Engineer: The target is a bacterial MmcQ/YjbR family DNA-binding protein, with this sequence: MKSATLRTYALSLPEVTEQPHHHSGSFRVRGKIFVTIPPGQTHIHLFVSEEQREQALAMYPEFTEKLLWGGKVVGLRLALASAPAAVAKQLVRQAWGNKAPKALLASDAGGDW

The starting design is a 63-residue minibinder: QRRRRTRREEREFRRNERAFAREQAEARREYLRAYREGRATISPEEFERFLGIYWEVFYDYFN

A model of the two together, with the target as the first chain:
């Protein structure tokens, strides 16, 4: 999946903003970061829940791996070139849902999510 | 909202914070090496802002 396609999808989610960069990116929902595109744009980091992370690692070991900081697992690292677009979008949506305020998830303005 | 921490929880948080800070310092050294050698794709200003984003995520995750 291309990074431009990922950007378009993330920005389509309710109340998402991007910090714009030519070589990287970060996406926030009401100030909370849920996805980043590190420099190089070959991978993304997704800040999903622990349950969502463990499920993704079990189902998609070919293109997902643990994101570790100081030996602590904090999220997922996903290889864009290897990931099916539908799966990458689903994981981005899960990360958004993990960081979005509950009122937004329940709102009709947020759709049937 | 700030939740009350035990002394043990506070020491563990500070240990994790120091470990993360060491990783960021290593990343900065590697970036500066690449920058001096003309291999960096982003400016030092952009690099530092991206590190700041990951500090935001760290505090969101561990607080």
């Amino acid at each position: 999946m291309k990074s431009a396609t990922l950007r378009t999808y993330a920005l389509s989610l309710p109340e998402v903003t991007e910090q714009p960069h030519h070589h990287s990116g970060s996406f926030r929902v009401r100030g909370k970061i849920f996805v980043t595109i590190p420099p190089g744009q070959t991978h993304i980091h997704l800040f999903v829940s622990e349950e969502q992370r463990e499920q993704a690692l079990a189902m998609y070991p070919e293109f997902t791996e643990k994101l570790l900081w100081g030996g602590k697992v904090v999220g997922l690292r996903l290889a864009l070139a290897s990931a099916p677009a539908a799966v990458a979008k689903q994981l981005v949506r899960q990360a958004w849902g993990n960081k979005a305020p509950k009122a937004l998830l329940a709102s009709d303005a947020g759709g049937d999510w | 909202q700030r939740r009350r921490r035990t002394r043990r929880e506070e020491r563990e948080f500070r240990r994790n914070e120091r470990a993360f800070a060491r990783e960021q310092a290593e990343a900065r050294r590697e970036y500066l090496r690449a920058y001096r050698e003309g291999r960096a794709t982003i400016s030092p200003e952009e690099f530092e802002r991206f590190l700041g984003i990951y500090w935001e995520v760290f505090y969101d995750y561990f607080n």

Where do they meet?

Analyst: The structures and every shift in binding come from computation, with nothing measured. The target's site spans strands bearing Arg28, Lys32, Ile33, Trp69 and Val74, and loops bearing His21 to Ser24, Pro38, Pro39, Phe47 and Gly70. The binder's second helix lies across this surface, its first helix passes Trp69 and Gly70, and its connecting loop reaches His23 and Pro39.

Engineer: How does the variant E56H+F62Y compare with the start?

Analyst: It is expected to be a weaker binder. In the starting second helix, Glu56 forms a salt bridge with target Arg28 and touches Ile33, while Phe62 rests against target Lys72 and Val74. The variant cannot be placed reliably, so its contacts are unknown. Losing the charge pair may hurt, but either substitution could be responsible.

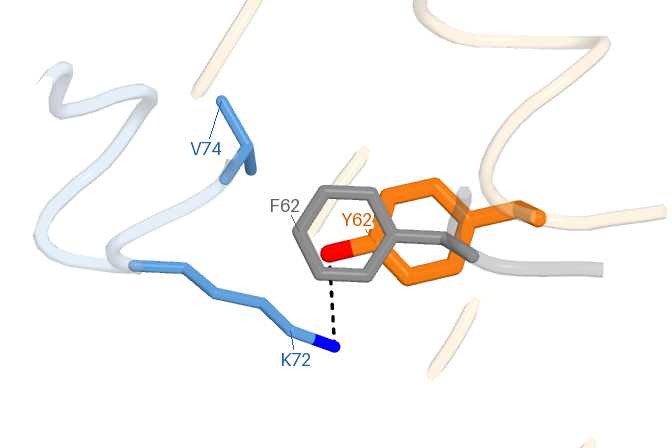
F62Y beside target Lys72 and Val74, with the old side chain gray, the new one orange and target residues blue. Here and below, any dashes link polar atoms that lie close in one sampled model; the discussion ignores those that don't recur across predictions.

Engineer: What about F20D, in the first helix?

Analyst: A much weaker binder is expected. Binder Phe20 lies against target Trp69, and with aspartate no dependable arrangement emerges. A small, charged side chain is probably a poor replacement for a ring covering tryptophan.

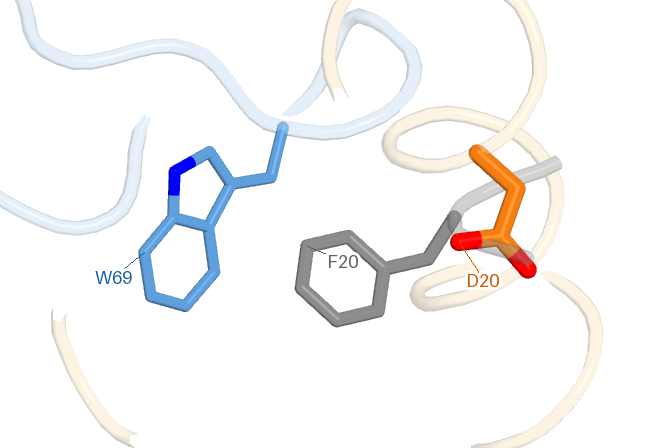
F20D beside target Trp69, with the variant laid onto the earlier design's pose.

Engineer: And A19L+Y61F, one in each helix?

Analyst: This variant is expected to be a stronger binder and becomes the current lead. Binder Ala19 hardly reaches target Gly70, whereas leucine settles against it. Binder Phe61 keeps the tyrosine's contact with target Val74 but gives up its hydrogen bond to the Val73 backbone. Added nonpolar contact may explain the gain, though neither substitution is tested alone.

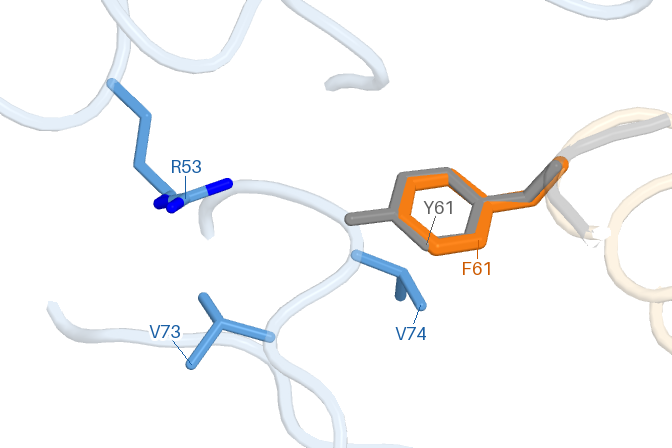
Y61F with target Arg53, Val73 and Val74.

Engineer: What does E46N do in the second helix?

Analyst: It is expected to make a weaker binder than the current lead. Binder Glu46 only grazes target His21 and His22, and asparagine grazes just His21. Elsewhere, binder Ile42 loses target His23 and binder Phe50 loses target Ser24, although binder Phe62 gains target Val74. The cost may be indirect, through a looser fit along the histidine loop.

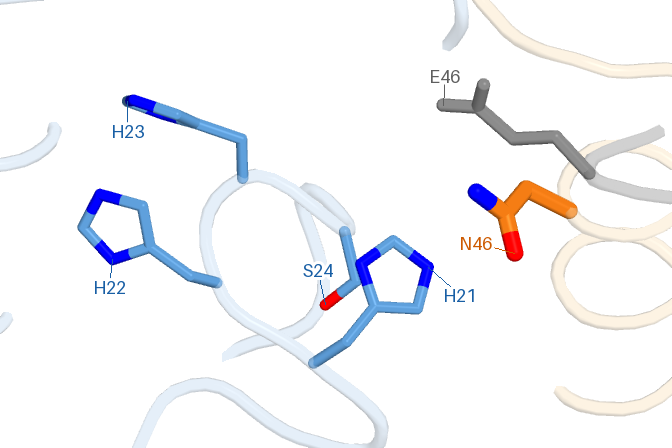
E46N with target His21, His22, His23 and Ser24.

Engineer: How does E56Y fare?

Analyst: The expectation is a weaker binder. Binder Glu56 pairs with target Arg28, while tyrosine merely brushes Arg28 and Ile33. Binder Ile53 also loses target Ser26. A neutral ring apparently cannot replace a negative charge opposite arginine, which also fits the earlier variant containing E56H.

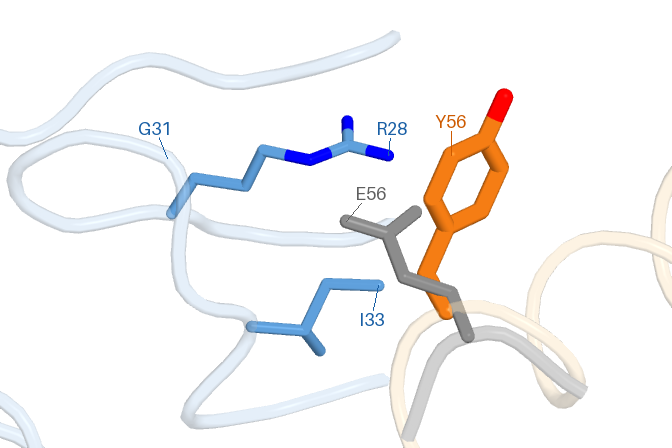
E56Y with target Arg28, Gly31 and Ile33.

Engineer: What happens with E46W+Y54E, both in the second helix?

Analyst: That is expected to be a far weaker binder. In the current lead, Glu46 skims the target's histidine loop, while Tyr54 hydrogen-bonds to target Thr36 and His45 and lies against them and Trp69. The variant has no trustworthy placement. Bulk at 46 or a partly buried charge at 54 could each be the cause.

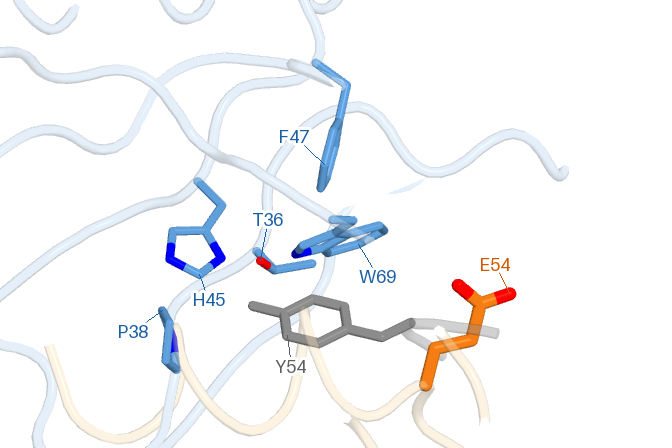
Y54E near target Thr36, His45 and Trp69, with the variant laid onto the earlier design's pose.

Engineer: And N16V, in the first helix?

Analyst: It is expected to be a much stronger binder, and the current lead now carries N16V+A19L+Y61F. Binder Asn16 touches target Lys72, whereas valine sits against Gly70. Glycine leaves its backbone accessible, which may suit a compact nonpolar neighbor, though that contact alone hardly explains so large a gain.

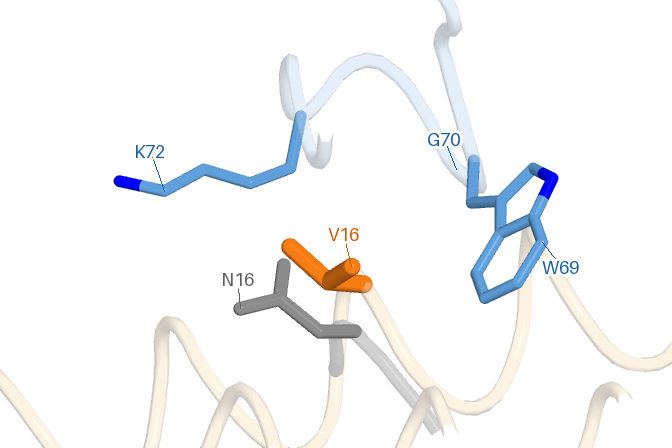
N16V with target Trp69, Gly70 and Lys72.

Engineer: What about F58W, in the second helix?

Analyst: Here a weaker binder is expected. Both phenylalanine and tryptophan at binder position 58 contact target Trp69, so the contacts do not explain the difference. The larger ring may fit the space less comfortably.

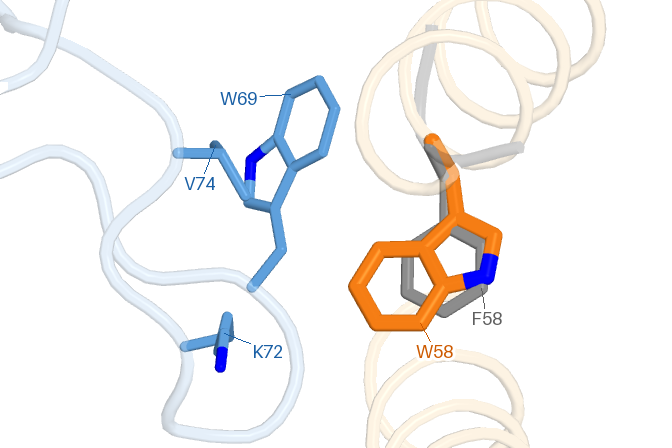
F58W with target Trp69, Lys72 and Val74.

Engineer: How about V57T, next door?

Analyst: This substitution is expected to give a weaker binder. Binder Val57 nestles among target Ile33, Phe47 and Trp69, and threonine loses Ile33. Binder Tyr54 also loses its hydrogen bond and packing with target Thr36, and binder Glu46 loses a hydrogen bond that the current lead makes to target Ser24. Threonine resembles valine in shape, so its hydroxyl is the likely misfit in this nonpolar patch.

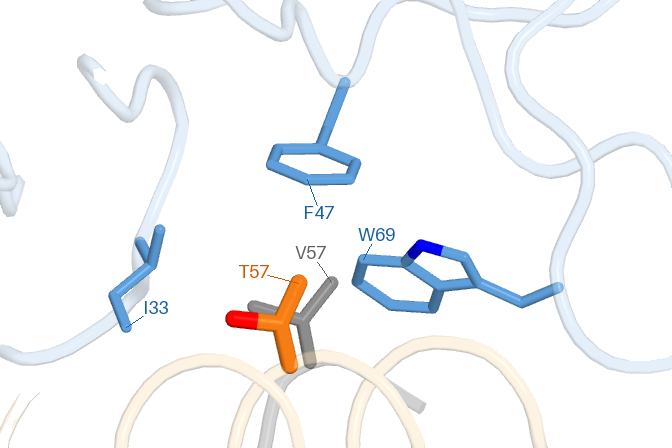
V57T with target Ile33, Phe47 and Trp69.

Engineer: What does Y54Q do?

Analyst: It is expected to yield a stronger binder, and it joins the current lead. Binder Gln54 keeps contact with target Trp69 but drops the tyrosine's hydrogen bonds and packing with Thr36 and His45. Meanwhile binder Glu46 gains a hydrogen bond to the target's His23 backbone and binder Glu56 gains target Ile33, although binder Phe50 loses target Ser24. A slimmer side chain may let the helix settle better overall.

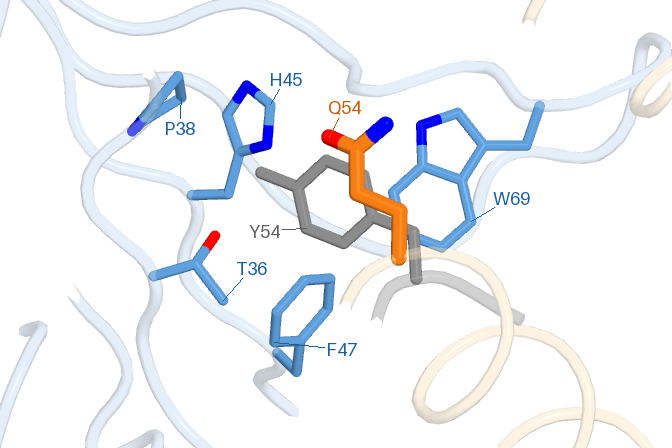
Y54Q with target Thr36, Pro38, His45, Phe47 and Trp69.

Engineer: And F50L+D60Q, along the same helix?

Analyst: The pair is expected to make a weaker binder. Binder Phe50 covers target Pro38 and Pro39, while leucine reaches only Pro39. Binder Asp60 forms salt bridges with target Lys32 and Lys99; glutamine loses these, though it touches Lys32 and Ile33 and hydrogen-bonds to the Ile33 backbone. Binder Glu46 also loses its bond to target His23. Reduced proline coverage and lost charge are both plausible causes.

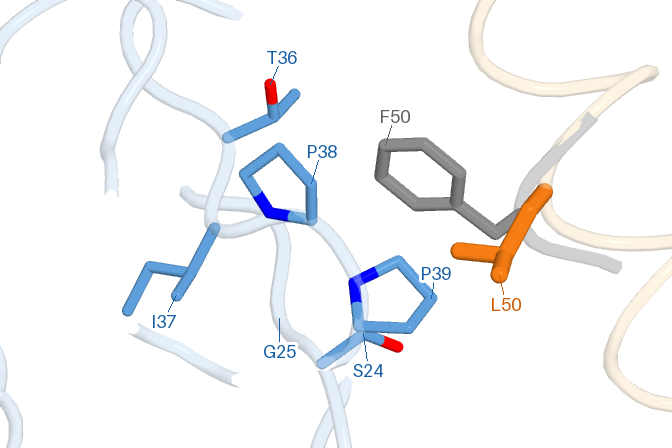
F50L near target Ser24, Thr36, Pro38 and Pro39.

Engineer: How does L19T+R49Q compare?

Analyst: It is expected to be about as strong a binder, so the current lead stays. Binder Thr19 meets target Gly70 as leucine does. In the second helix, Gln49 hydrogen-bonds to target His21, where arginine rests against it. Both positions may be tolerant, or the effects may cancel.

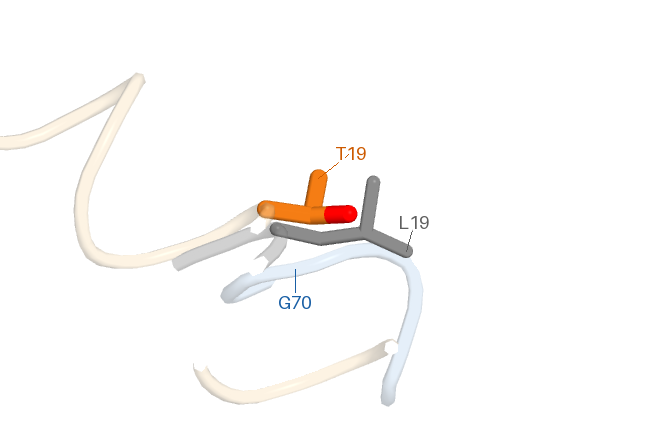
L19T with target Gly70.

Engineer: What about V57T with binder Gln54 in place?

Analyst: Again the expectation is a weaker binder. Threonine keeps target Phe47 and Trp69 but loses valine's contact with Ile33. The same result in both backgrounds supports a preference for a fully nonpolar side chain here.

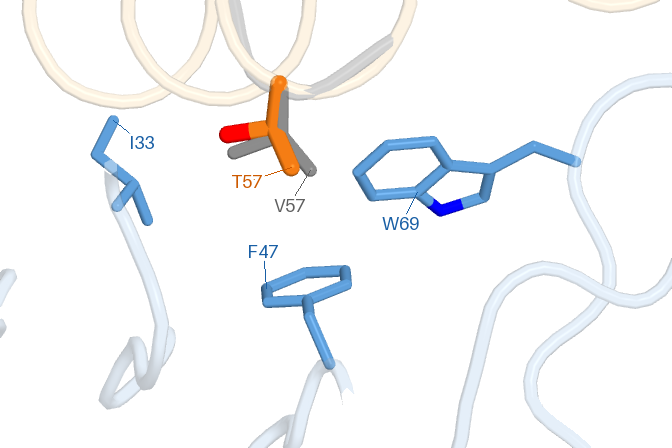
V57T among target Ile33, Phe47 and Trp69.

Engineer: What happens with V16L+I53H?

Analyst: This variant is expected to be a weaker binder. Binder Leu16 contacts target Lys72 instead of Gly70, much as the original asparagine does. In the second helix, His53 keeps isoleucine's contact with target Ser26, adds a hydrogen bond to it, and reaches Gln19 and Ile33. Binder Phe62 also gains target Val74. Leaving Gly70 or burying a polar ring might outweigh these additions.

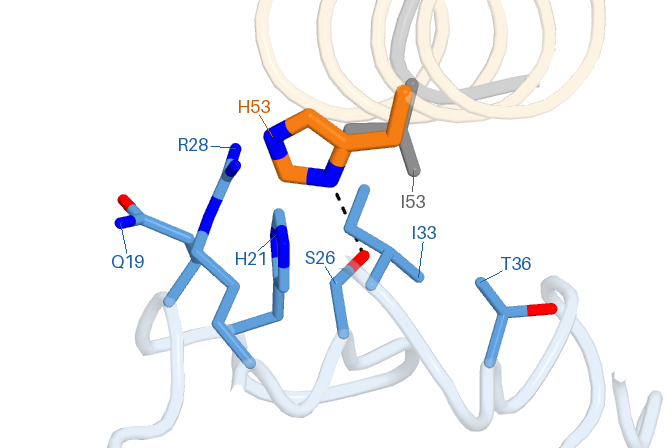
I53H near target Gln19, Ser26 and Ile33.

Engineer: And E46H?

Analyst: A binder of similar strength is expected, and the current lead is kept. Binder Glu46 now touches target His23 and hydrogen-bonds to Ser24 and the backbones of His22 and His23. Histidine retains the His23 bond and leans on His21. Binder Arg49 gains a hydrogen bond to target His21 and binder Ile53 gains target Pro20, while binder Thr41 loses its backbone bond to target His23. The gains and losses seem to balance.

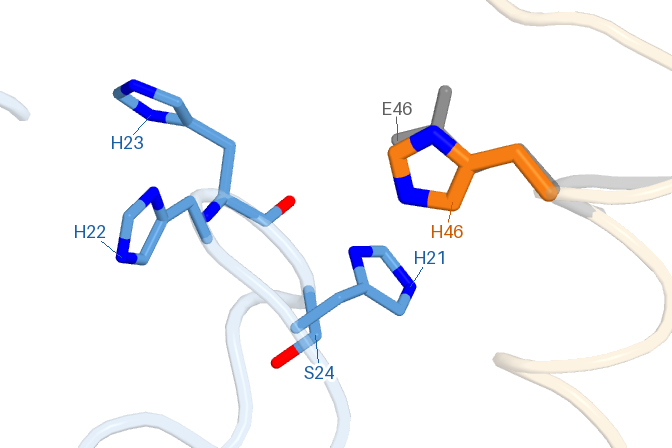
E46H with target His21, His22, His23 and Ser24.

Engineer: What does I42V do in the connecting loop?

Analyst: It is expected to leave binding about the same and is not carried forward. Valine touches target His23 and Pro39 just as isoleucine does. Binder Thr41 again loses its backbone bond to target His23, suggesting that this bond contributes little.

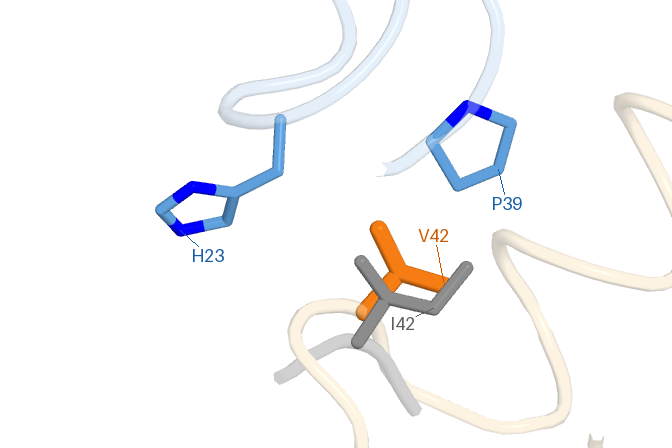
I42V with target His23 and Pro39.

Engineer: How does F58V fare?

Analyst: It is expected to be a far weaker binder. Valine still touches target Trp69, but presumably covers much less of it than phenylalanine does. Binder Glu46 loses its bond to the target's His23 backbone, while binder Arg49 gains one to target His21. Together with F58W, this suggests a space that suits phenylalanine's size and shape.

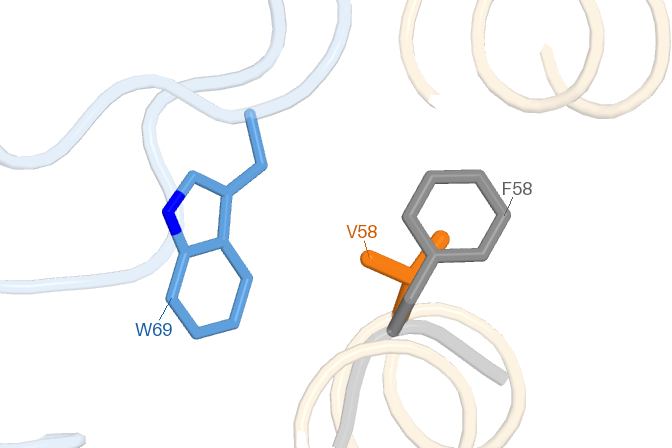
F58V with target Trp69.

Engineer: What about E46Q+F58Y?

Analyst: A weaker binder is expected. Binder Gln46 loses glutamate's hydrogen bonds to the target's histidine loop and only brushes His22. Binder Tyr58 keeps the contact with target Trp69. The lost bonds are the visible difference, but the added hydroxyl could also carry a cost.

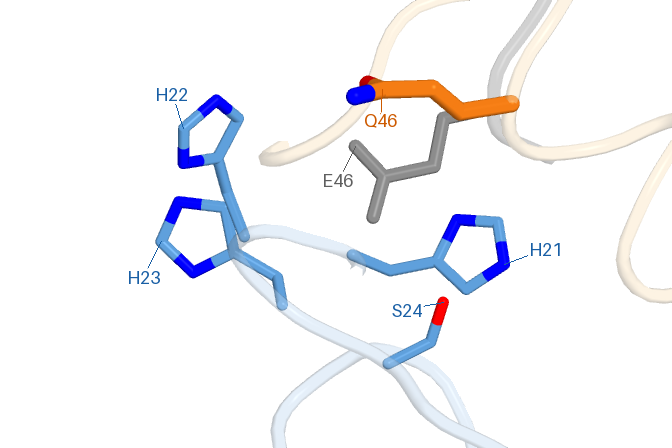
E46Q with target His21, His22, His23 and Ser24.

Engineer: And E46D+I53K?

Analyst: That combination is expected to be a much weaker binder. Binder Asp46 keeps the charge but makes no stable target contact, perhaps because it is too short to reach the loop. Binder Lys53 meets target His21 instead of Ser26, the binder shifts on the site, and its Glu56 loses target Ile33. A positive charge near target Arg28 might also be unfavorable, but the effects cannot be separated.

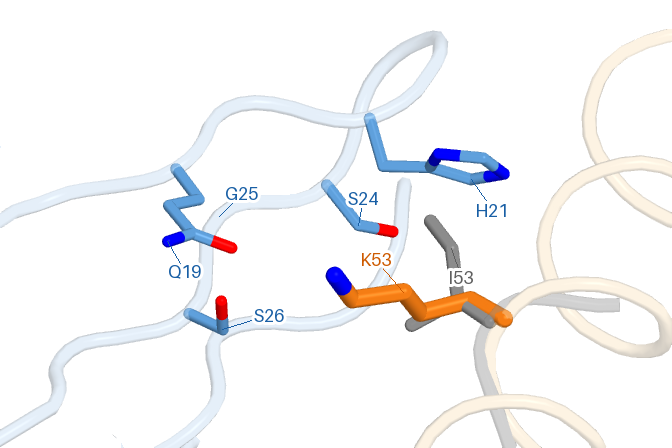
I53K near target His21, Ser24 and Ser26, with the old binder laid onto the new pose.

Engineer: Which design ranks best overall?

Analyst: The one carrying N16V+A19L+Y54Q+Y61F. It has a confidently modelled interface and is expected to be a much stronger binder than the start. Its sequence is: QRRRRTRREEREFRRVERLFAREQAEARREYLRAYREGRATISPEEFERFLGIQWEVFYDFFN

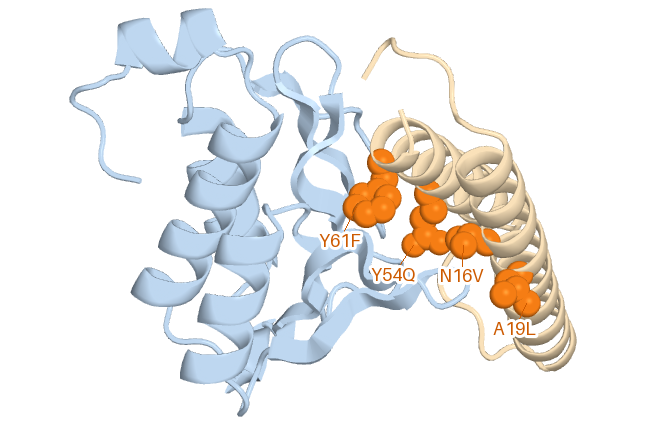
The whole final complex, with the target pale blue, the binder pale orange and side chains that differ from the start as orange spheres.

Engineer: What does this target want from a binder?

Analyst: The predictions favor closely fitted nonpolar side chains around target Trp69 and Gly70. Binder Phe20 and Phe58 cover the tryptophan, and Val57 links it to target Ile33 and Phe47. Binder Val16 and Leu19 meet the glycine, with the clearer evidence for valine. At binder position 54, glutamine is preferred to tyrosine despite the lost hydrogen bonds.

Around that core, they favor binder Glu56 opposite target Arg28, and a side chain at 46 that can hydrogen-bond to the histidine loop, as glutamate and histidine do. Only paired substitutions support binder Asp60 by the target's lysines, Phe50 over its prolines, Ile53 by its Ser26 and Phe61 by its Val74. Binder position 42 accepts valine, and 19 and 49 may have some latitude.

The predictions argue against aspartate at binder position 20, a hydroxyl at 57, a larger or smaller side chain at 58, losing the charge at 56, and asparagine at 46. Less certainly, they also disfavor aspartate, glutamine or tryptophan at 46, polar or charged residues at 53, and an acid at 54.